# Mutations in a nanobody against a Thermoprotei DNA repair methyltransferase

Target sequence: MDEEILYDVLEFIPMGYVTTYKALGKFLGINQRKVAYLLKNNKNPIIVPCHRVVMSNGELGGYTPYGKNFKKSLLESEGVKIVNGKVDKKCIIEDLSLLEKFY

Starting nanobody (VHH) sequence: QLQLVESGGGLVQPGGSLRLSCEASGFTVSDNSNGWYRQAPGKQRELVAFILDDGYTNYADSVKGRFTISRDNAKNTVYLQMNSLRPEDTAIYYCATIRKPPEPGERGDKYWGKGTPVTVSS

A model of the two together, with the target as the first chain:
């Protein structure tokens, strides 16, 4: 099931880093709108880290129902650098095949 | 050894109050992010309240204005003050901590308490 696989992939994204809707869509073979929909269905937010998904240009996007400001604070508490409303490119993992090197 | 121990649950009438405590050992609560989750019988676990290391808080819509998360750094304890309790607040309440890893690029450790039951019934 796409939802189950998505959540498993999210748990491999290390603290201090994020990925993108585009990268997840490419990795899972589904469109970015489906990724966003599945992320909104997460019943265990924060523990299953859907907040670590941002837009390809580094903009945070939404974080329903907690809000964008909480998403920013949560990411910063994890060590993600955010400058002028955008996540620093060094913190963005765009090729999810690279996750193995963290583990 | 890293542990979270919840206490303060019990039976209470609707409209009543309870304060849950979560005492941490082996790490400092104020250096990490802490939360309360709950699981009612036959339902999925849900986030109730969360406090970040800098003190920023957030709440589930269903508990806003009634519940307050806080911490006492001297006692290394996280609290959940629950006021105006309703029967739908009946659940096992779990304390959780996401501990920052010593090195960047790690997932961070997740710790759960054993849970403390809360029953709101007339």
């Amino acid at each position: 099931m796409d939802e189950e696989i998505l959540y498993d992939v999210l748990e491999f994204i290390p603290m201090g880093y994020v990925t993108t809707y585009k990268a997840l869509g490419k990795f899972l073979g589904i469109n970015q709108r489906k990724v966003a929909y599945l992320l909104k269905n997460n019943k265990n937010p924060i523990i299953v880290p859907c907040h670590r998904v941002v837009m390809s240009n580094g903009e945070l996007g939404g974080y329903t129902p907690y809000g964008k400001n909480f998403k920013k604070s949560l990411l910063e508490s994890e060590g993600v650098k955010i400058v002028n409303g955008k996540v620093d490119k060094k913190c963005i993992i765009e090729d999810l095949s690279l996750l193995e090197k963290f583990y | 050894q890293l542990q979270l121990v919840e206490s303060g649950g019990g039976l209470v009438q609707p409209g009543g109050s309870l304060r849950l405590s979560c005492e941490a050992s082996g790490f400092t609560v104020s250096d990490n992010s802490n939360g309360w989750y709950r699981q009612a019988p036959g339902k999925q676990r849900e986030l109730v309240a969360f406090i970040l290391d800098d003190g920023y808080t957030n709440y589930a819509d269903s508990v806003k204005g009634r519940f307050t998360i806080s911490r006492d750094n001297a006692k290394n304890t996280v609290y959940l003050q629950m006021n105006s309790l309703r029967p739908e607040d009946t659940a096992i309440y779990y304390c959780a901590t996401i501990r920052k890893p010593p090195e960047p690029g790690e997932r961070g450790d997740k710790y759960w308490g054993k849970g403390t039951p809360v029953t709101v019934s007339s």

The target is methylated-DNA--protein-cysteine methyltransferase from Thermoprotei, or possibly one domain of it. Residues are numbered sequentially along each chain, not by an antibody scheme. All structures are computed, and every statement about binding is a prediction drawn from a modeled interface rather than a measurement.

The site spans loops and helices of the target. Its Lys43 to Ile47 loop meets nanobody framework residues, including Tyr37, Leu47 and Trp112, along with Phe50 of CDR2 and Ile98 and Lys110 of CDR3. CDR2 also covers target Tyr66 and the helix bearing Phe70, Ser73 and Leu74, while CDR3 reaches target Glu11, Met15 and Ser77.

Each mutant is made from and ranked against the working design, the best sequence up to that point.

## Pro101Trp

Pro101, in CDR3 of the starting nanobody, rests against target Met15. Replacing it with tryptophan is predicted to impair binding, and proline stays. The mutant cannot be placed reliably on the target, so its contacts are unknown. Proline may hold the loop in a useful shape, or the indole may be too bulky here.

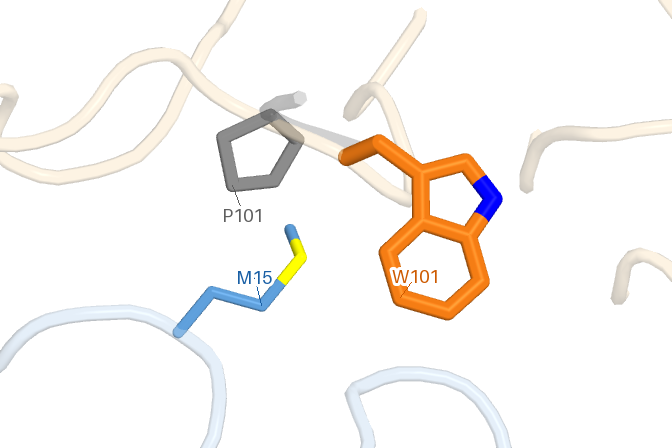
Pro101Trp beside target Met15, with the old side chain in gray, the new one in orange and the target residue in blue. In every panel, a dashed line is a polar contact in that particular model; a bond that most other predictions lack is treated as absent in the text.

## Ile98Val

This mutation shortens CDR3 Ile98, which lies against target Ile46 and Ile47, by one carbon. Predicted binding is essentially unchanged, and the working design keeps isoleucine. Valine loses the contact with Ile46 but still meets Ile47, which suggests that a smaller hydrophobic side chain preserves enough of the packing.

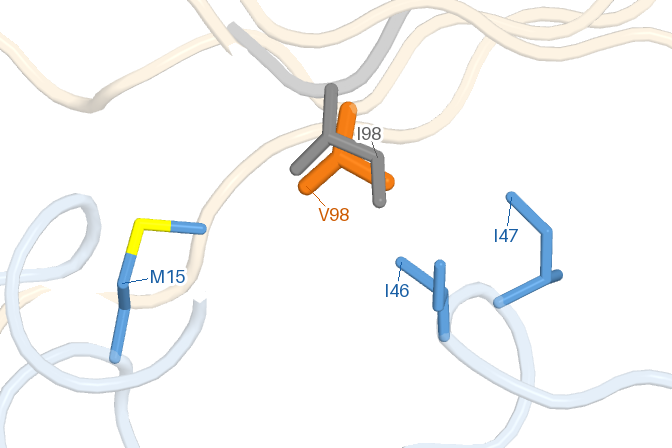
Ile98Val with target Met15, Ile46 and Ile47.

## Leu52Asp

Leu52 of CDR2 sits on the target helix, touching Phe70, Ser73 and Leu74. Aspartate in its place is predicted to impair binding and is not adopted. No dependable model of the complex emerges. A likely cause is the cost of stripping water from a carboxylate against a largely nonpolar surface.

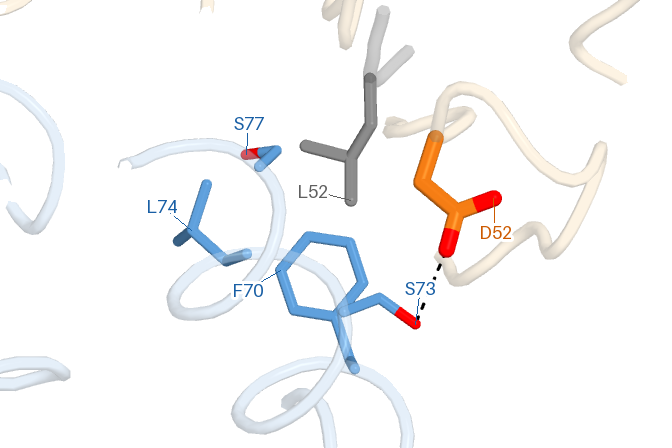
Leu52Asp with target Phe70, Ser73, Leu74 and Ser77.

## Lys110Arg

Arginine replaces CDR3 Lys110, which forms a salt bridge with target Glu11, lies along target Ile47 and hydrogen-bonds to that residue's backbone. The exchange is predicted to impair binding, so lysine remains. The mutant's position on the target is uncertain. Because the positive charge is conserved, the broader guanidinium group may simply fit less well than lysine's compact amine.

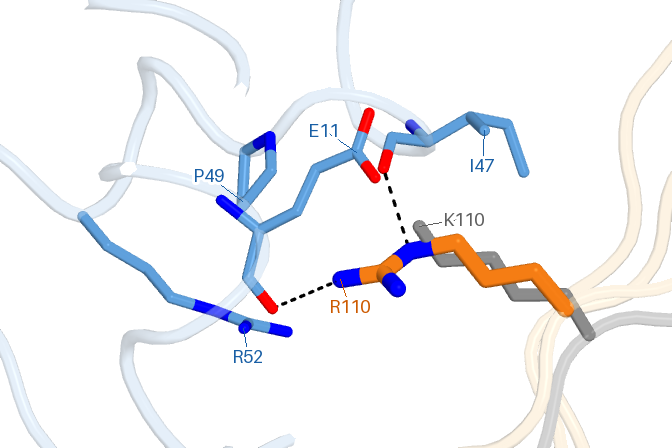
Lys110Arg with target Glu11, Ile47, Pro49 and Arg52.

## Tyr59Phe

Tyr59 of CDR2 only grazes target Tyr66, and phenylalanine removes its hydroxyl. The mutant is predicted to bind about as well as the working design, which stays as it is. Its contact with Tyr66 is equally marginal, so the hydroxyl appears to contribute little.

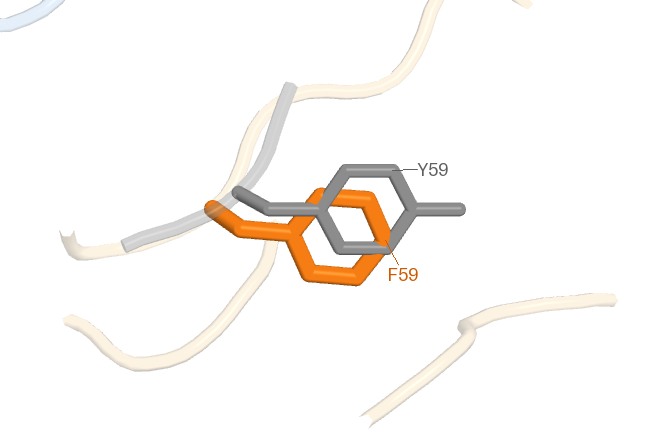
Tyr59Phe, with no target residue near enough to be drawn.

## Leu52Trp

Here tryptophan takes the place of nanobody Leu52, the CDR2 residue covering target Phe70, Ser73 and Leu74. This is predicted to impair binding, and leucine is retained. Modeling does not settle on a bound arrangement. Taken with the aspartate mutant, the result suggests that this position needs moderate size as well as nonpolar character.

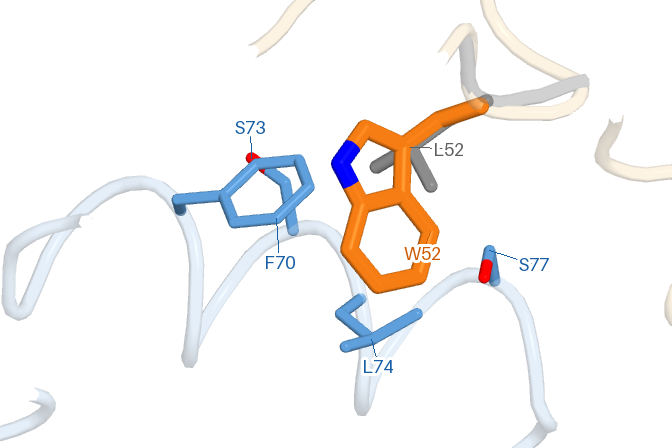
Leu52Trp laid onto the earlier design's pose, with target Phe70, Ser73, Leu74 and Ser77.

## Ser33Asn

Ser33 of CDR1 makes only glancing contact with target Ser77. Mutation to asparagine is predicted to improve binding, and this mutant becomes the working design.

Asn33 hydrogen-bonds to Ser77, probably because its longer side chain spans a gap that serine cannot. Elsewhere, nanobody Tyr37 gains packing against target Asn44 and a hydrogen bond to the target Ile47 backbone, while the backbones of nanobody Leu47 and target Lys43 become hydrogen-bonded. Nanobody Phe50 loses contact with target Phe70. Some of the benefit may therefore come from a wider settling of the interface.

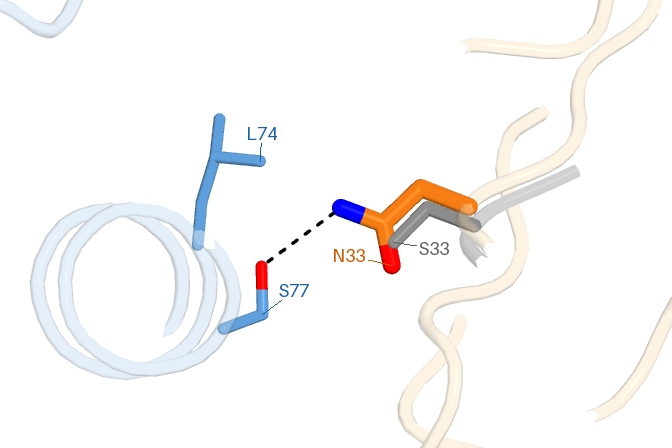
Ser33Asn with target Leu74 and Ser77.

## Tyr59Trp

Nanobody Tyr59, at the fringe of the interface near target Tyr66, is changed to tryptophan. The mutation is predicted to improve binding greatly and is carried forward with Asn33. Trp59 still only brushes Tyr66, so the contacts do not explain the gain. The larger ring might support the local nanobody structure in a way that tyrosine and phenylalanine do not.

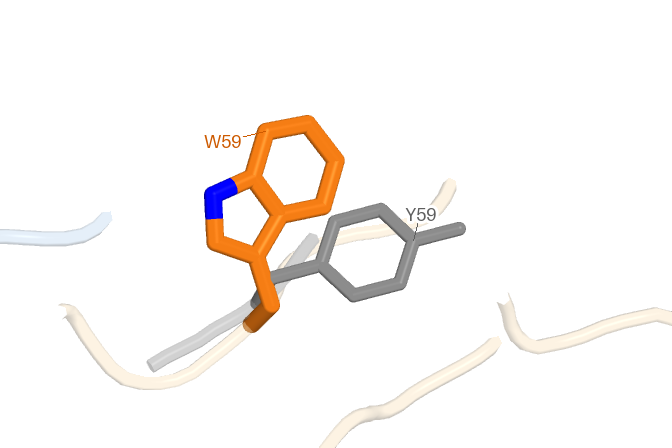
Tyr59Trp, with no target residue within drawing range.

## Arg99Ile

Arg99 of CDR3 has a marginal contact with target Met15. Isoleucine here is predicted to impair binding severely, and arginine is kept. Ile99 makes no persistent contact with the target, and nanobody Tyr37 loses its hydrogen bond to the target Ile47 backbone. So large an effect from a peripheral residue suggests an indirect role, perhaps in shaping CDR3.

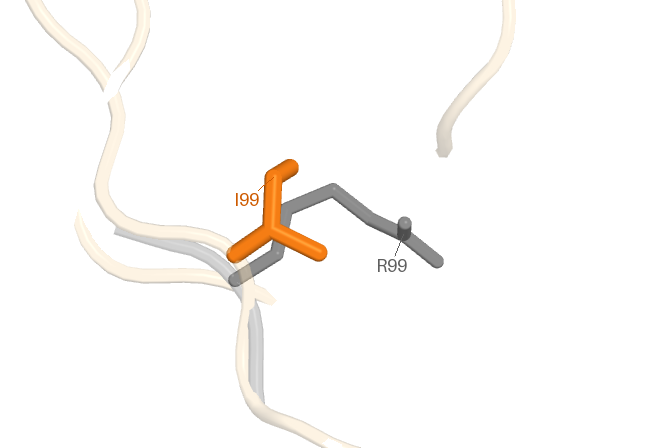
Arg99Ile, with no target residue close enough to show.

## Tyr56Trp

In the working design, CDR2 Tyr56 lies across target Asn69, Phe70 and Ser73. Enlarging it to tryptophan is predicted to impair binding, so the mutant is set aside. Trp56 touches the same residues, leaving no clear explanation in the contacts. Tyrosine may match the contour of the helix more closely.

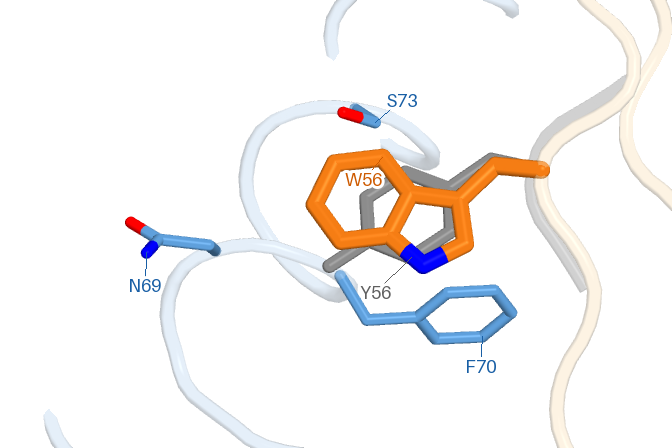
Tyr56Trp with target Asn69, Phe70 and Ser73.

## Phe50Val

Valine replaces CDR2 Phe50, whose ring rests on target Ile46. The change is predicted to impair binding and is not carried forward. Val50 touches both Ile46 and target Phe70, but the hydrogen bond from nanobody Tyr37 to the target Ile47 backbone disappears. A smaller side chain may let the interface shift at the expense of the fit around the target loop.

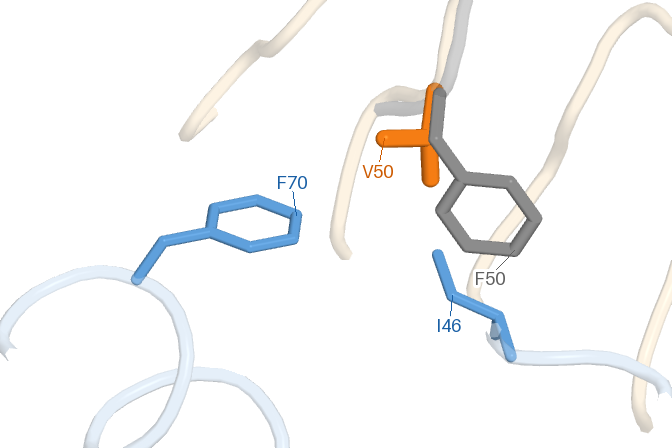
Phe50Val with target Ile46 and Phe70.

## Asp54Gly

Asp54 of CDR2, which just reaches target Ser73, becomes glycine. Removing the side chain is predicted to impair binding, and aspartate stays. Gly54 has no lasting target contact. Nanobody Phe50 regains target Phe70, while nanobody Tyr37 loses its bond to the target Ile47 backbone. Glycine's flexibility may loosen the CDR2 turn and alter how the nanobody sits.

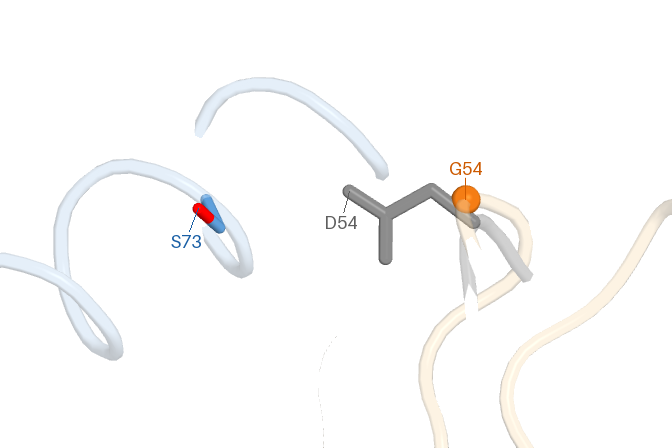
Asp54Gly with target Ser73.

## Lys110Met

Methionine offers a similarly shaped but uncharged side chain in place of nanobody Lys110, the partner of target Glu11 and Ile47. It is predicted to impair binding sharply, and the working design retains lysine.

Met110 still lies against Ile47 but makes neither the salt bridge nor the backbone hydrogen bond. Nanobody Tyr37 also loses its packing on target Asn44 and its bond to the Ile47 backbone, and nanobody Gln44 parts from target Lys43. Together with the arginine mutant, this implies that both the charge and the shape of lysine's tip matter.

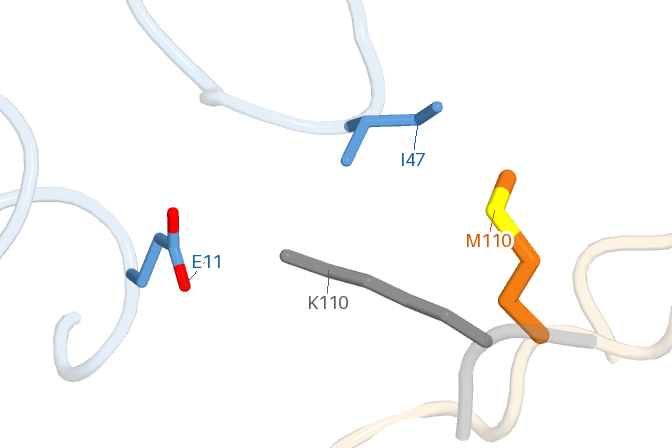
Lys110Met with target Glu11 and Ile47.

## Ile98Thr

Threonine introduces a hydroxyl at nanobody Ile98, which contacts target Ile46 and Ile47. This mutation is predicted to impair binding greatly and is dropped. The modeled complex is too uncertain to assign contacts. Since the similarly sized valine is tolerated, the probable cause is a polar group in a hydrophobic patch.

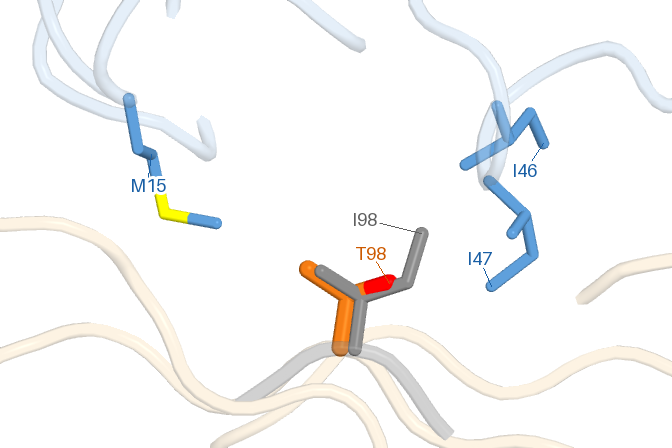
Ile98Thr with target Met15, Ile46 and Ile47.

## Phe50Ile

Nanobody Phe50, in contact with target Ile46, is exchanged for isoleucine. The substitution is predicted to impair binding severely, so phenylalanine remains. Like valine, Ile50 touches target Ile46 and Phe70, and nanobody Tyr37 loses its bond to the target Ile47 backbone. A new hydrogen bond between nanobody Arg107 and target Tyr103 does not compensate. Branched side chains seem poor substitutes for the flat ring, although the contacts do not show why isoleucine fares worse than valine.

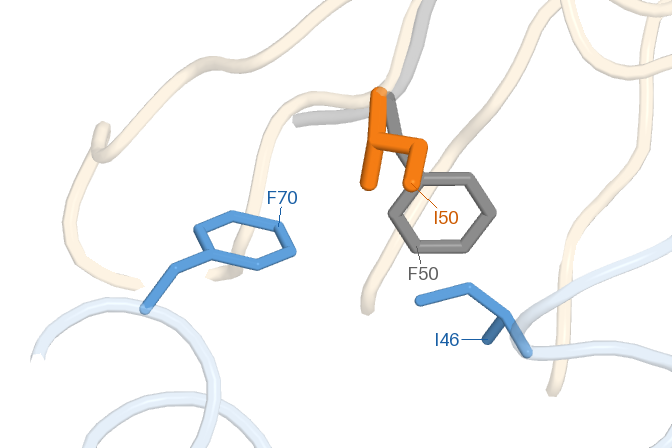
Phe50Ile with target Ile46 and Phe70.

## Asn58Ile

Asn58 of CDR2 lies against target Tyr66 and Phe70 and hydrogen-bonds to the Tyr66 backbone. Isoleucine at this position is predicted to improve binding and enters the working design.

Ile58 gives up the hydrogen bond but stays in contact with both aromatic residues. Nanobody Tyr56 gains a hydrogen bond to the target Phe70 backbone, while nanobody Asp61 loses contact with target Pro65. A nonpolar side chain plausibly suits this aromatic surface better than an amide, and the new Tyr56 bond may also help.

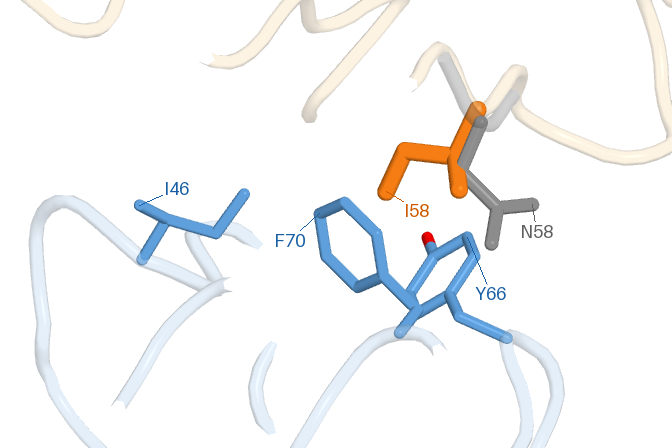
Asn58Ile with target Ile46, Tyr66 and Phe70.

## Ser33Asn, Tyr59Trp and Asn58Ile together

The best design in the series carries Ser33Asn, Tyr59Trp and Asn58Ile. The combination is predicted to improve binding greatly over the starting nanobody, and its interface is modeled with confidence.

Final sequence: QLQLVESGGGLVQPGGSLRLSCEASGFTVSDNNNGWYRQAPGKQRELVAFILDDGYTIWADSVKGRFTISRDNAKNTVYLQMNSLRPEDTAIYYCATIRKPPEPGERGDKYWGKGTPVTVSS

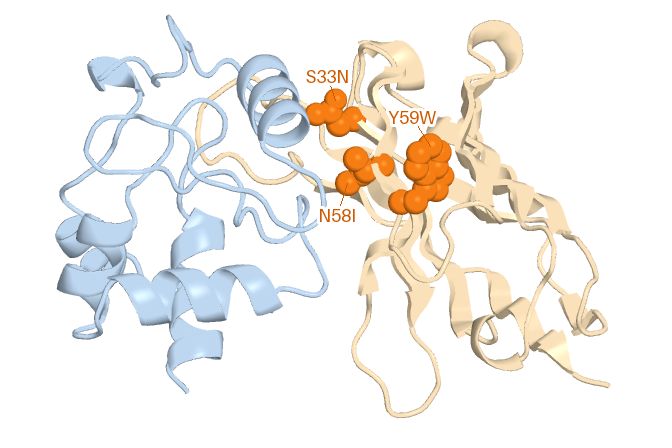
The final complex, with the target in pale blue, the nanobody in pale orange and the side chains that differ from the start as orange spheres.

## What the predictions favor at this site

Target Ile46 and Ile47 form a hydrophobic center for the modeled interface. Against them, the predictions favor phenylalanine at nanobody position 50 and isoleucine or valine at 98, supported by framework Tyr37 and Trp112. Lysine is preferred at 110, where it links target Glu11 and the Ile47 backbone. The hydrogen bond from Tyr37 to that backbone is lost in several lower-ranked mutants and may be a sign of a well-seated interface.

Along target Tyr66 and the neighboring helix, the favored nanobody residues are a medium-sized leucine at 52, tyrosine at 56, a nonpolar isoleucine at 58 and asparagine at 33 to reach target Ser77. Nanobody Trp59, Arg99 and Asp54 are also preferred despite scant direct contact, so peripheral positions cannot be assumed free to vary.

The predictions disfavor charged or polar groups at hydrophobic positions 52 and 98, branched aliphatic residues at 50, arginine or methionine at 110, and the added bulk of tryptophan at 52, 56 or 101.